Fitting a minibinder to a nuclear transport factor 2 family protein

How do you hold on to a surface that is part ring, part bare backbone and part charge? That is the problem at this site on a nuclear transport factor 2 family protein from Streptomyces. A proline and a tyrosine sit in a glycine-rich loop, near a helix carrying glutamates and arginine, and any polar group that a binder covers must be compensated for the water it loses.

Here is the target: MSTPATDCSVLRDRLDITEVCTRMCWHTDKREWELLRGSVFADTVLVDYTSLHGGKPAEMAAAELIGAWRDRLSGLTSTQHLITNHLVRVTGDTAVATADFQATHLLPNPYGGPLWTLGGHYRFTLRRTPAGWRIDGLTMTTDWAYGNHEIMERSTR

And here is our starting minibinder, 63 residues long: VEELKRELRRLVRELEERGNRPFSYPDDRRAFMESFEDAINSDDEEKLREGIYYAKRLLARSR

Every structure and binding effect here is a model prediction, and experiments might show something different.

At the outset, the binder's second and third helices gather around the target's Tyr111. The third also meets the target's Glu150, Glu153, Arg154 and Arg157, while a binder loop reaches the target's Tyr146 and Gly147. Every swap is in the binder, and each mutant is compared with the parent, meaning the best design so far.

We begin with Lys47→Leu, Gly51→Phe and Tyr54→Ser, and predicted affinity goes down. In the parent, all three positions touch the target's Tyr111, and Tyr54 also packs against its Glu150 and hydrogen-bonds to its Arg154. The mutant has no reliable placement. A ring replacing glycine could crowd the site, and serine could leave a hollow, but we cannot separate those effects.

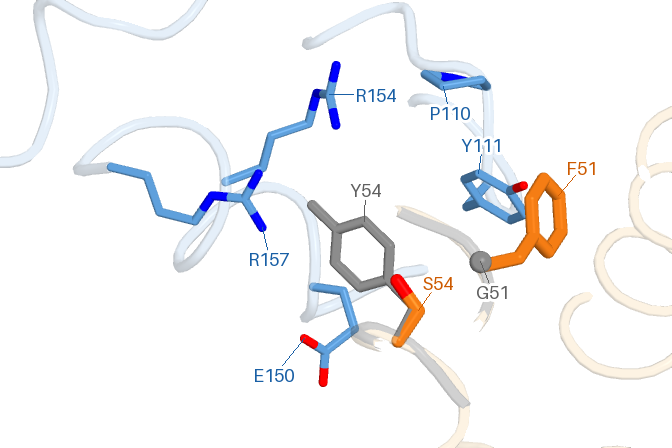
Tyr54→Ser and Gly51→Phe, overlaid on the parent's pose near target Tyr111 and Glu150, with old side chains gray, new ones orange and target residues blue. Only one of the repeated predictions is pictured each time, with dashes for its possible hydrogen bonds; the description keeps to bonds found in a majority of the models.

Lys47→Leu alone yields a binder predicted to grip more firmly than the parent. Leucine keeps the backbone hydrogen bond and the packing with the target's Tyr111, and adds packing against its Pro110. A branched hydrocarbon plausibly suits those two rings better than a flexible, charged chain. This becomes the parent, and it suggests that the previous loss came from position 51, position 54 or both.

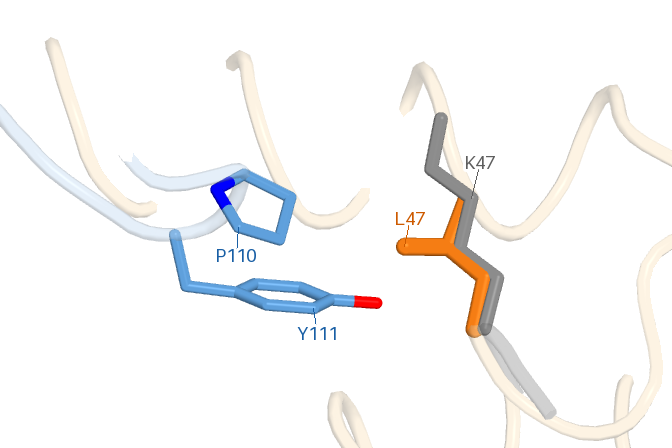
Lys47→Leu beside target Pro110 and Tyr111.

In the mutant with Arg29→Phe, Asn41→Gly and Ser62→Ala, the modelled association is about as strong as the parent's. None of these positions makes lasting contact with the target before or after, which probably explains why such different chemistry matters so little. We keep the parent.

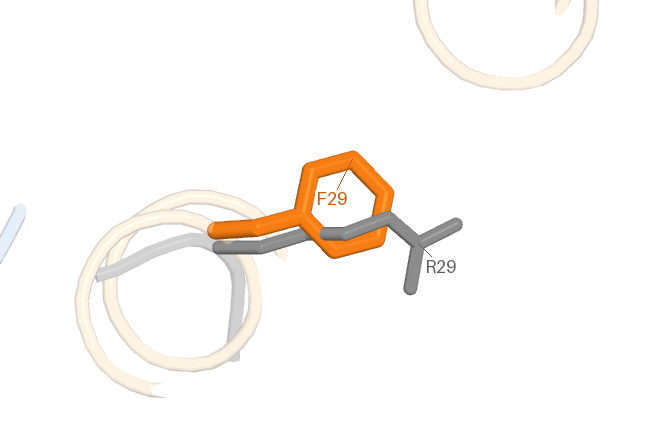
Arg29→Phe, with no target residue close enough to be drawn.

Next come Ala31→Asp, Arg57→Lys and Leu58→Phe, which the model suggests help binding. Aspartate rests against the target's Gly112, as alanine did. Arginine had a salt bridge to the target's Glu150 and packed against its Glu153; lysine gives up that packing but bridges to both. Phenylalanine reaches Glu150, where leucine had no steady contact.

The binder's Ala39 and Tyr53 lose some packing, but better charge pairing and the new ring may outweigh that. No swap can take the credit alone, and all three go into the new parent.

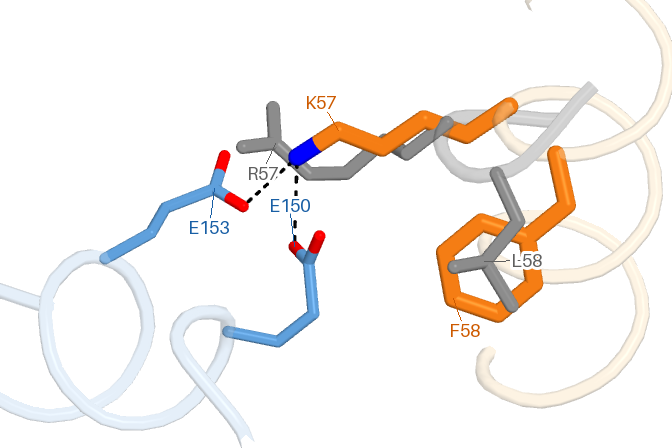
Arg57→Lys and Leu58→Phe with target Glu150 and Glu153.

The binder with Asp27→Val, Asp28→Met and Ser35→Tyr is expected to bind far less avidly than the parent, and the model cannot place it convincingly. Asp27 had hydrogen-bonded to the target's Tyr146, while Asp28 only grazed the target. Ser35 had hydrogen-bonded to the backbone of the target's Pro110 and Gly112. Valine's side chain cannot hydrogen-bond, and tyrosine's hydroxyl sits much farther out than serine's, so either could be costly.

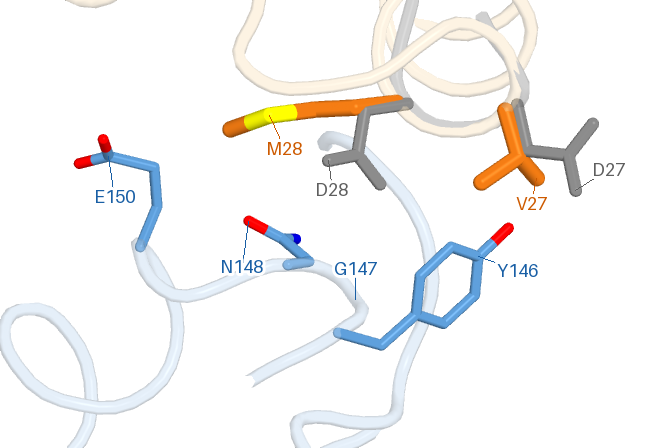
Asp27→Val and Asp28→Met, overlaid on the parent's pose near target Tyr146, Gly147 and Asn148.

With Tyr25→Ile, Glu50→Thr and Tyr54→Leu, predicted affinity falls sharply, and no dependable pose emerges. Tyr25 had packed against the target's Tyr146 and hydrogen-bonded to the backbone of its Ala145. Glu50 had formed salt bridges with the target's Arg154 and Arg157, and in this parent Tyr54 also bonds to Arg157. Threonine is short and neutral, and the other replacements are purely hydrocarbon, so several polar links are probably lost together.

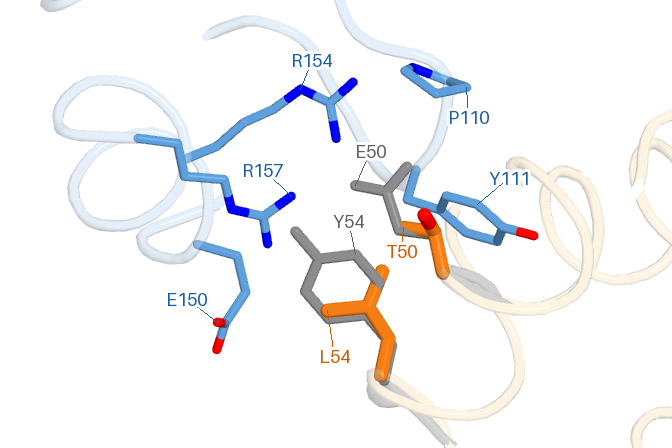
Tyr54→Leu and Glu50→Thr, overlaid on the parent's pose near target Tyr111, Arg154 and Arg157.

Combining Asp27→Glu, Phe32→Val and Tyr54→His yields a binder predicted to grip far less firmly. Its position on the target is uncertain, so we reason from the parent. There, Phe32 spans the target's Tyr111, Gly112, Asn148 and Glu150, a stretch that valine could hardly cover. Histidine is shorter than tyrosine, and glutamate longer than aspartate, so their hydrogen bonds may fail too.

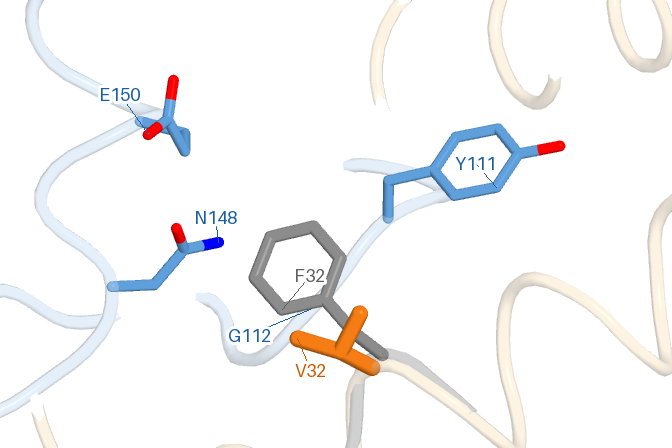
Phe32→Val, overlaid on the parent's pose against target Tyr111, Gly112, Asn148 and Glu150.

In the Tyr25→Phe, Leu47→Tyr and Tyr54→Trp mutant, the computed association is much weaker, with no trustworthy binding geometry. Position 25 loses the hydroxyl available to the target's Ala145 backbone, and both residues flanking the target's Tyr111 grow. Aromatic character alone seems insufficient, perhaps because size and hydroxyl placement matter as well.

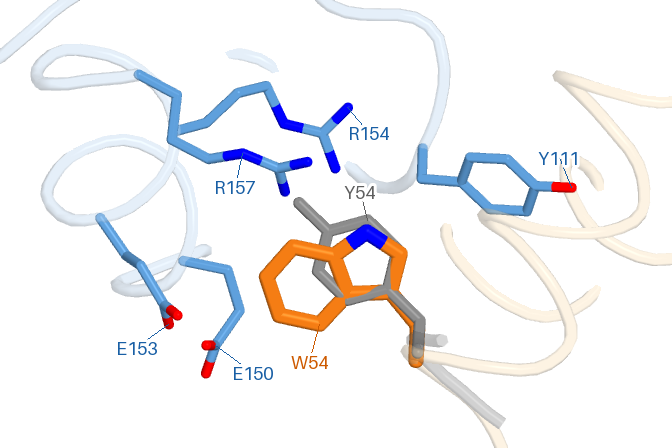
Tyr54→Trp among target Tyr111, Glu150, Arg154 and Arg157.

Now take Glu16→Asp, Ser24→Gly and Asp28→Asn, which appear in the model to help binding. Positions 16 and 24 have no steady target contact before or after, although Ser24 had one in the starting design. Asparagine brushes the target's Gly147 and Asn148, just as aspartate did. The contacts do not explain this gain. Glycine might ease the loop's shape, or losing a charge might help near an acidic patch. All three swaps carry forward into the new parent.

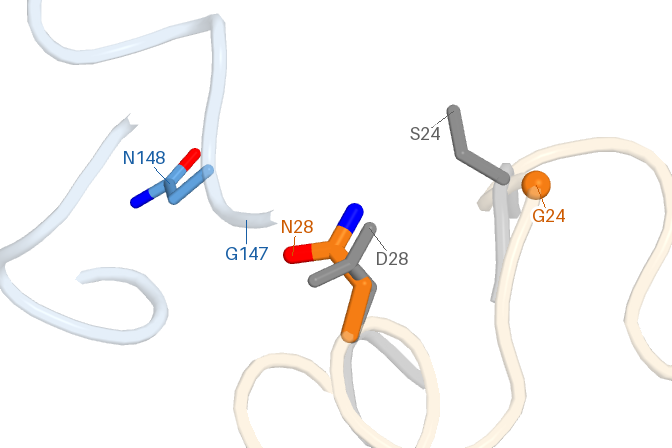
Asp28→Asn and Ser24→Gly near target Gly147 and Asn148.

The binder with only Ser35→Met should, by prediction, bind far less avidly, and it has no well-defined pose. Here we can assign the loss. Serine packs against the target's Tyr111 while hydrogen-bonding to the backbone of its Pro110 and Gly112. Methionine needs more room and lacks the hydroxyl. I infer that this spot calls for something small and polar, which also fits the earlier mutant with tyrosine here.

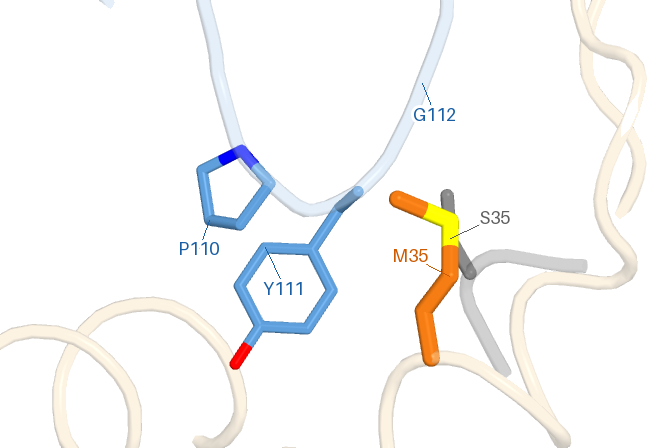
Ser35→Met against target Pro110, Tyr111 and Gly112.

For Phe58→His, predicted affinity drops steeply. Phenylalanine lies against the target's Glu150, whereas histidine only skims it. The binder's Tyr53 also loses its hydrogen bond to the target's Glu153, and new packing between binder Asn28 and target Gly147 does not compensate. Glutamate has a hydrocarbon stem as well as a charge, and the larger, nonpolar ring probably covers that stem better.

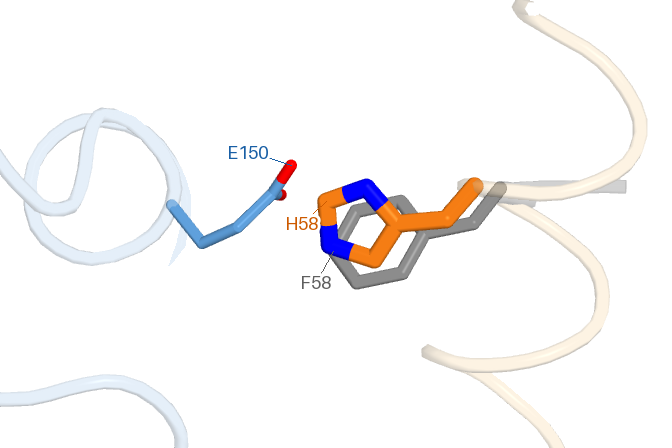
Phe58→His beside target Glu150.

Asn41→Gly by itself yields a binder predicted to grip about as firmly as the parent. Neither residue steadily touches the target. Glycine often destabilizes a helix, but no cost shows up in this comparison, and the parent stays.

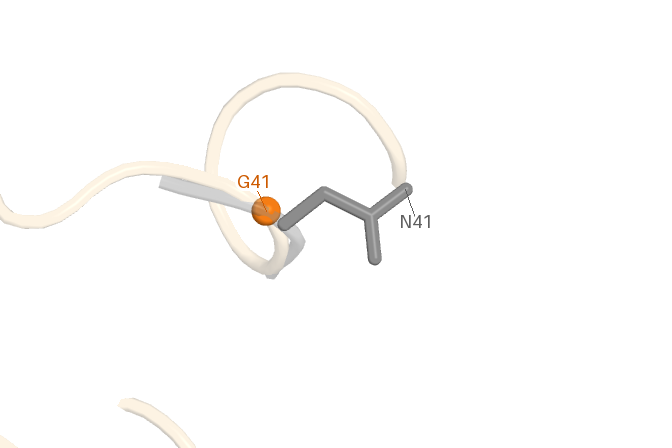
Asn41→Gly, with no target residue near enough to appear.

In the Phe32→Tyr mutant, modelled binding is about as strong as in the parent. The ring still covers the target's Tyr111, Gly112 and Asn148. It gains a hydrogen bond to Asn148 but loses its packing against the target's Glu150. That looks like an even trade, and we keep phenylalanine.

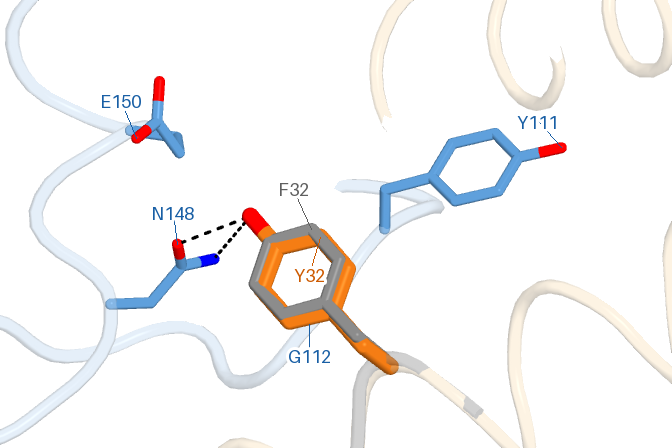
Phe32→Tyr with target Tyr111, Gly112, Asn148 and Glu150.

Together, Tyr25→Leu, Asp31→Ser and Ser35→Ile seem to hurt predicted binding badly, leaving the arrangement of the complex unresolved. The parent's hydroxyls at 25 and 35, both at positions that bond to target backbone, are gone, and the residue resting on the target's Gly112 changes too. Isoleucine at 35 could be enough, given what methionine does there, though it is not tested alone.

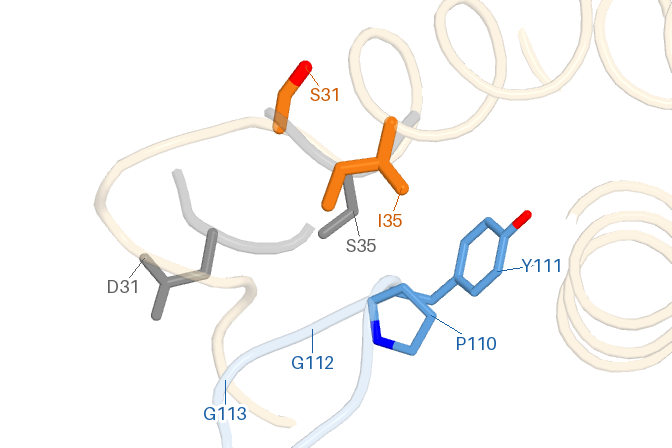
Ser35→Ile and Asp31→Ser along target Pro110, Tyr111, Gly112 and Gly113.

The binder with Phe36→Met, Leu47→Gln and Lys57→Met is expected to bind much less avidly, and its docking is uncertain. Phe36 and Leu47 had both packed against the target's Tyr111; one now loses its ring and the other turns polar. Methionine at 57 cannot form lysine's salt bridges to the target's Glu150 and Glu153. Packing and charge pairing may both suffer.

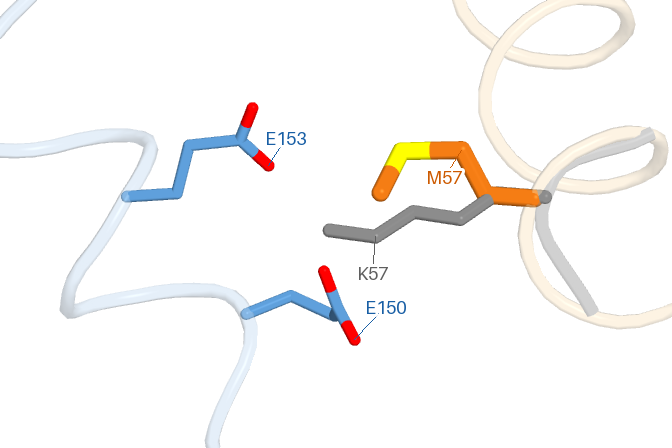
Lys57→Met, overlaid on the parent's pose beside target Glu150 and Glu153.

With Asn28→Ser, Asp31→Ser and Leu47→Phe, computed affinity is far lower. Yet Ser28 still grazes the target, Ser31 adds a hydrogen bond to the backbone of its Gly112, and Phe47 retains leucine's contacts. The visible losses lie elsewhere: the binder's Tyr53 and Tyr54 no longer hydrogen-bond to the target's Glu153 and Arg157, respectively. Perhaps the bulkier ring shifts the third helix. A new bond in one place does not guarantee a better interface.

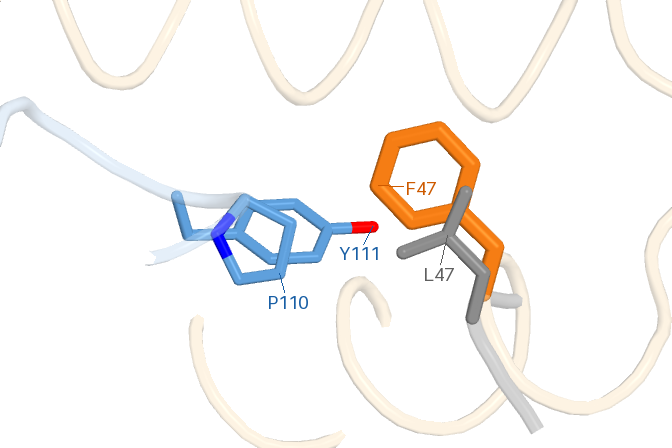
Leu47→Phe against target Pro110 and Tyr111.

Tyr25→Ser, Leu47→Val and Phe58→Ile yield a binder predicted to grip much less firmly. Serine still touches the target's Tyr146 but loses the bond to its Ala145. Valine keeps the backbone hydrogen bond to the target's Tyr111 but no longer packs against it or Pro110, and isoleucine loses touch with the target's Glu150. The binder's Ala39 regains contact with Tyr111, but the smaller side chains apparently give up too much reach.

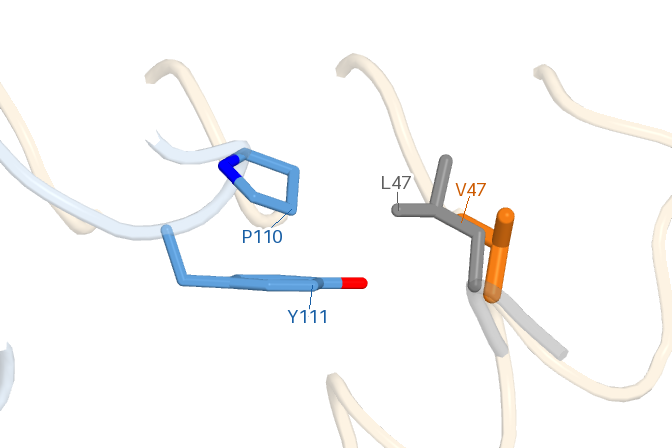
Leu47→Val near target Pro110 and Tyr111.

In the Tyr25→Phe, Asn28→His and Phe36→Met mutant, the association is predicted to be far weaker, and the model settles on no clear pose. The hydroxyl facing the target's Ala145 and a ring against its Tyr111 both disappear, while a larger residue arrives beside its Gly147 and Asn148. Any of these could contribute.

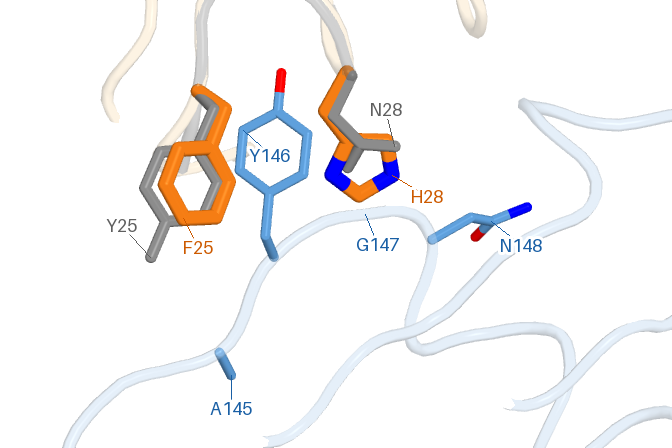
Asn28→His and Tyr25→Phe, overlaid on the parent's pose along target Ala145, Tyr146, Gly147 and Asn148.

Asn28→Thr, Ser35→Leu and Phe58→Val seem, in the model, to hurt binding severely, and no credible placement is found. Position 28 had only a glancing contact. Leucine, though, removes the hydroxyl facing the target's Pro110 and Gly112, and valine removes the ring against its Glu150. Both changes echo losses we have seen with single swaps.

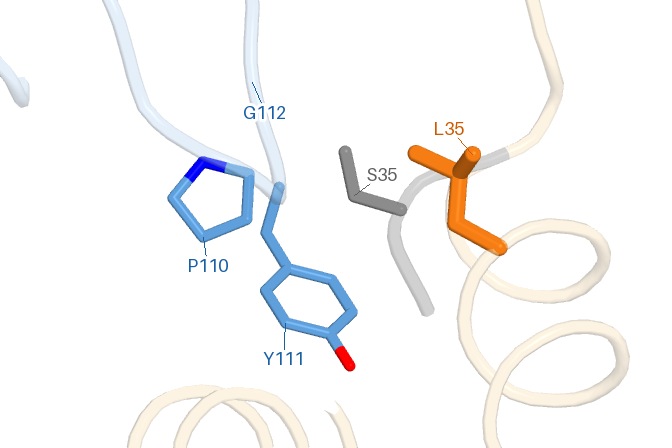
Ser35→Leu beside target Pro110, Tyr111 and Gly112.

The best design overall is therefore the parent carrying Glu16→Asp, Ser24→Gly, Asp28→Asn, Ala31→Asp, Lys47→Leu, Arg57→Lys and Leu58→Phe. It is predicted to bind far better than the start, and the model is confident about its interface.

Here is its sequence: VEELKRELRRLVRELDERGNRPFGYPDNRRDFMESFEDAINSDDEELLREGIYYAKKFLARSR

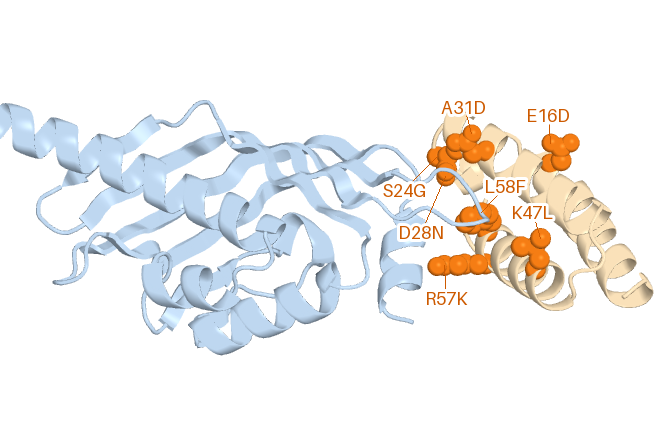
The whole final complex, with the target pale blue, the binder pale orange and side chains that differ from the start shown as orange spheres.

So what does this target want? The predictions favor a close fit around its Tyr111, supplied by the binder's Phe32, Phe36, Leu47, Glu50 and Tyr54, with a backbone hydrogen bond from Gly51. The clearest evidence is for leucine at binder position 47, small polar serine at 35 and phenylalanine at 58, against the target's Glu150. Position 32 accepts either phenylalanine or tyrosine.

Around that core, the predictions favor complementary charges: the binder's Glu50 facing the target's arginines, and its Lys57 and Arg61 facing the glutamates. They also favor keeping the hydrogen bonds from the binder's Tyr25, Asp27, Tyr53 and Tyr54, although none of these polar residues is tested on its own. Avoid bulky side chains at 35 and smaller or more polar ones at 58, and be wary of replacing Tyr25 or Tyr54, or of departing from leucine's size and shape at 47.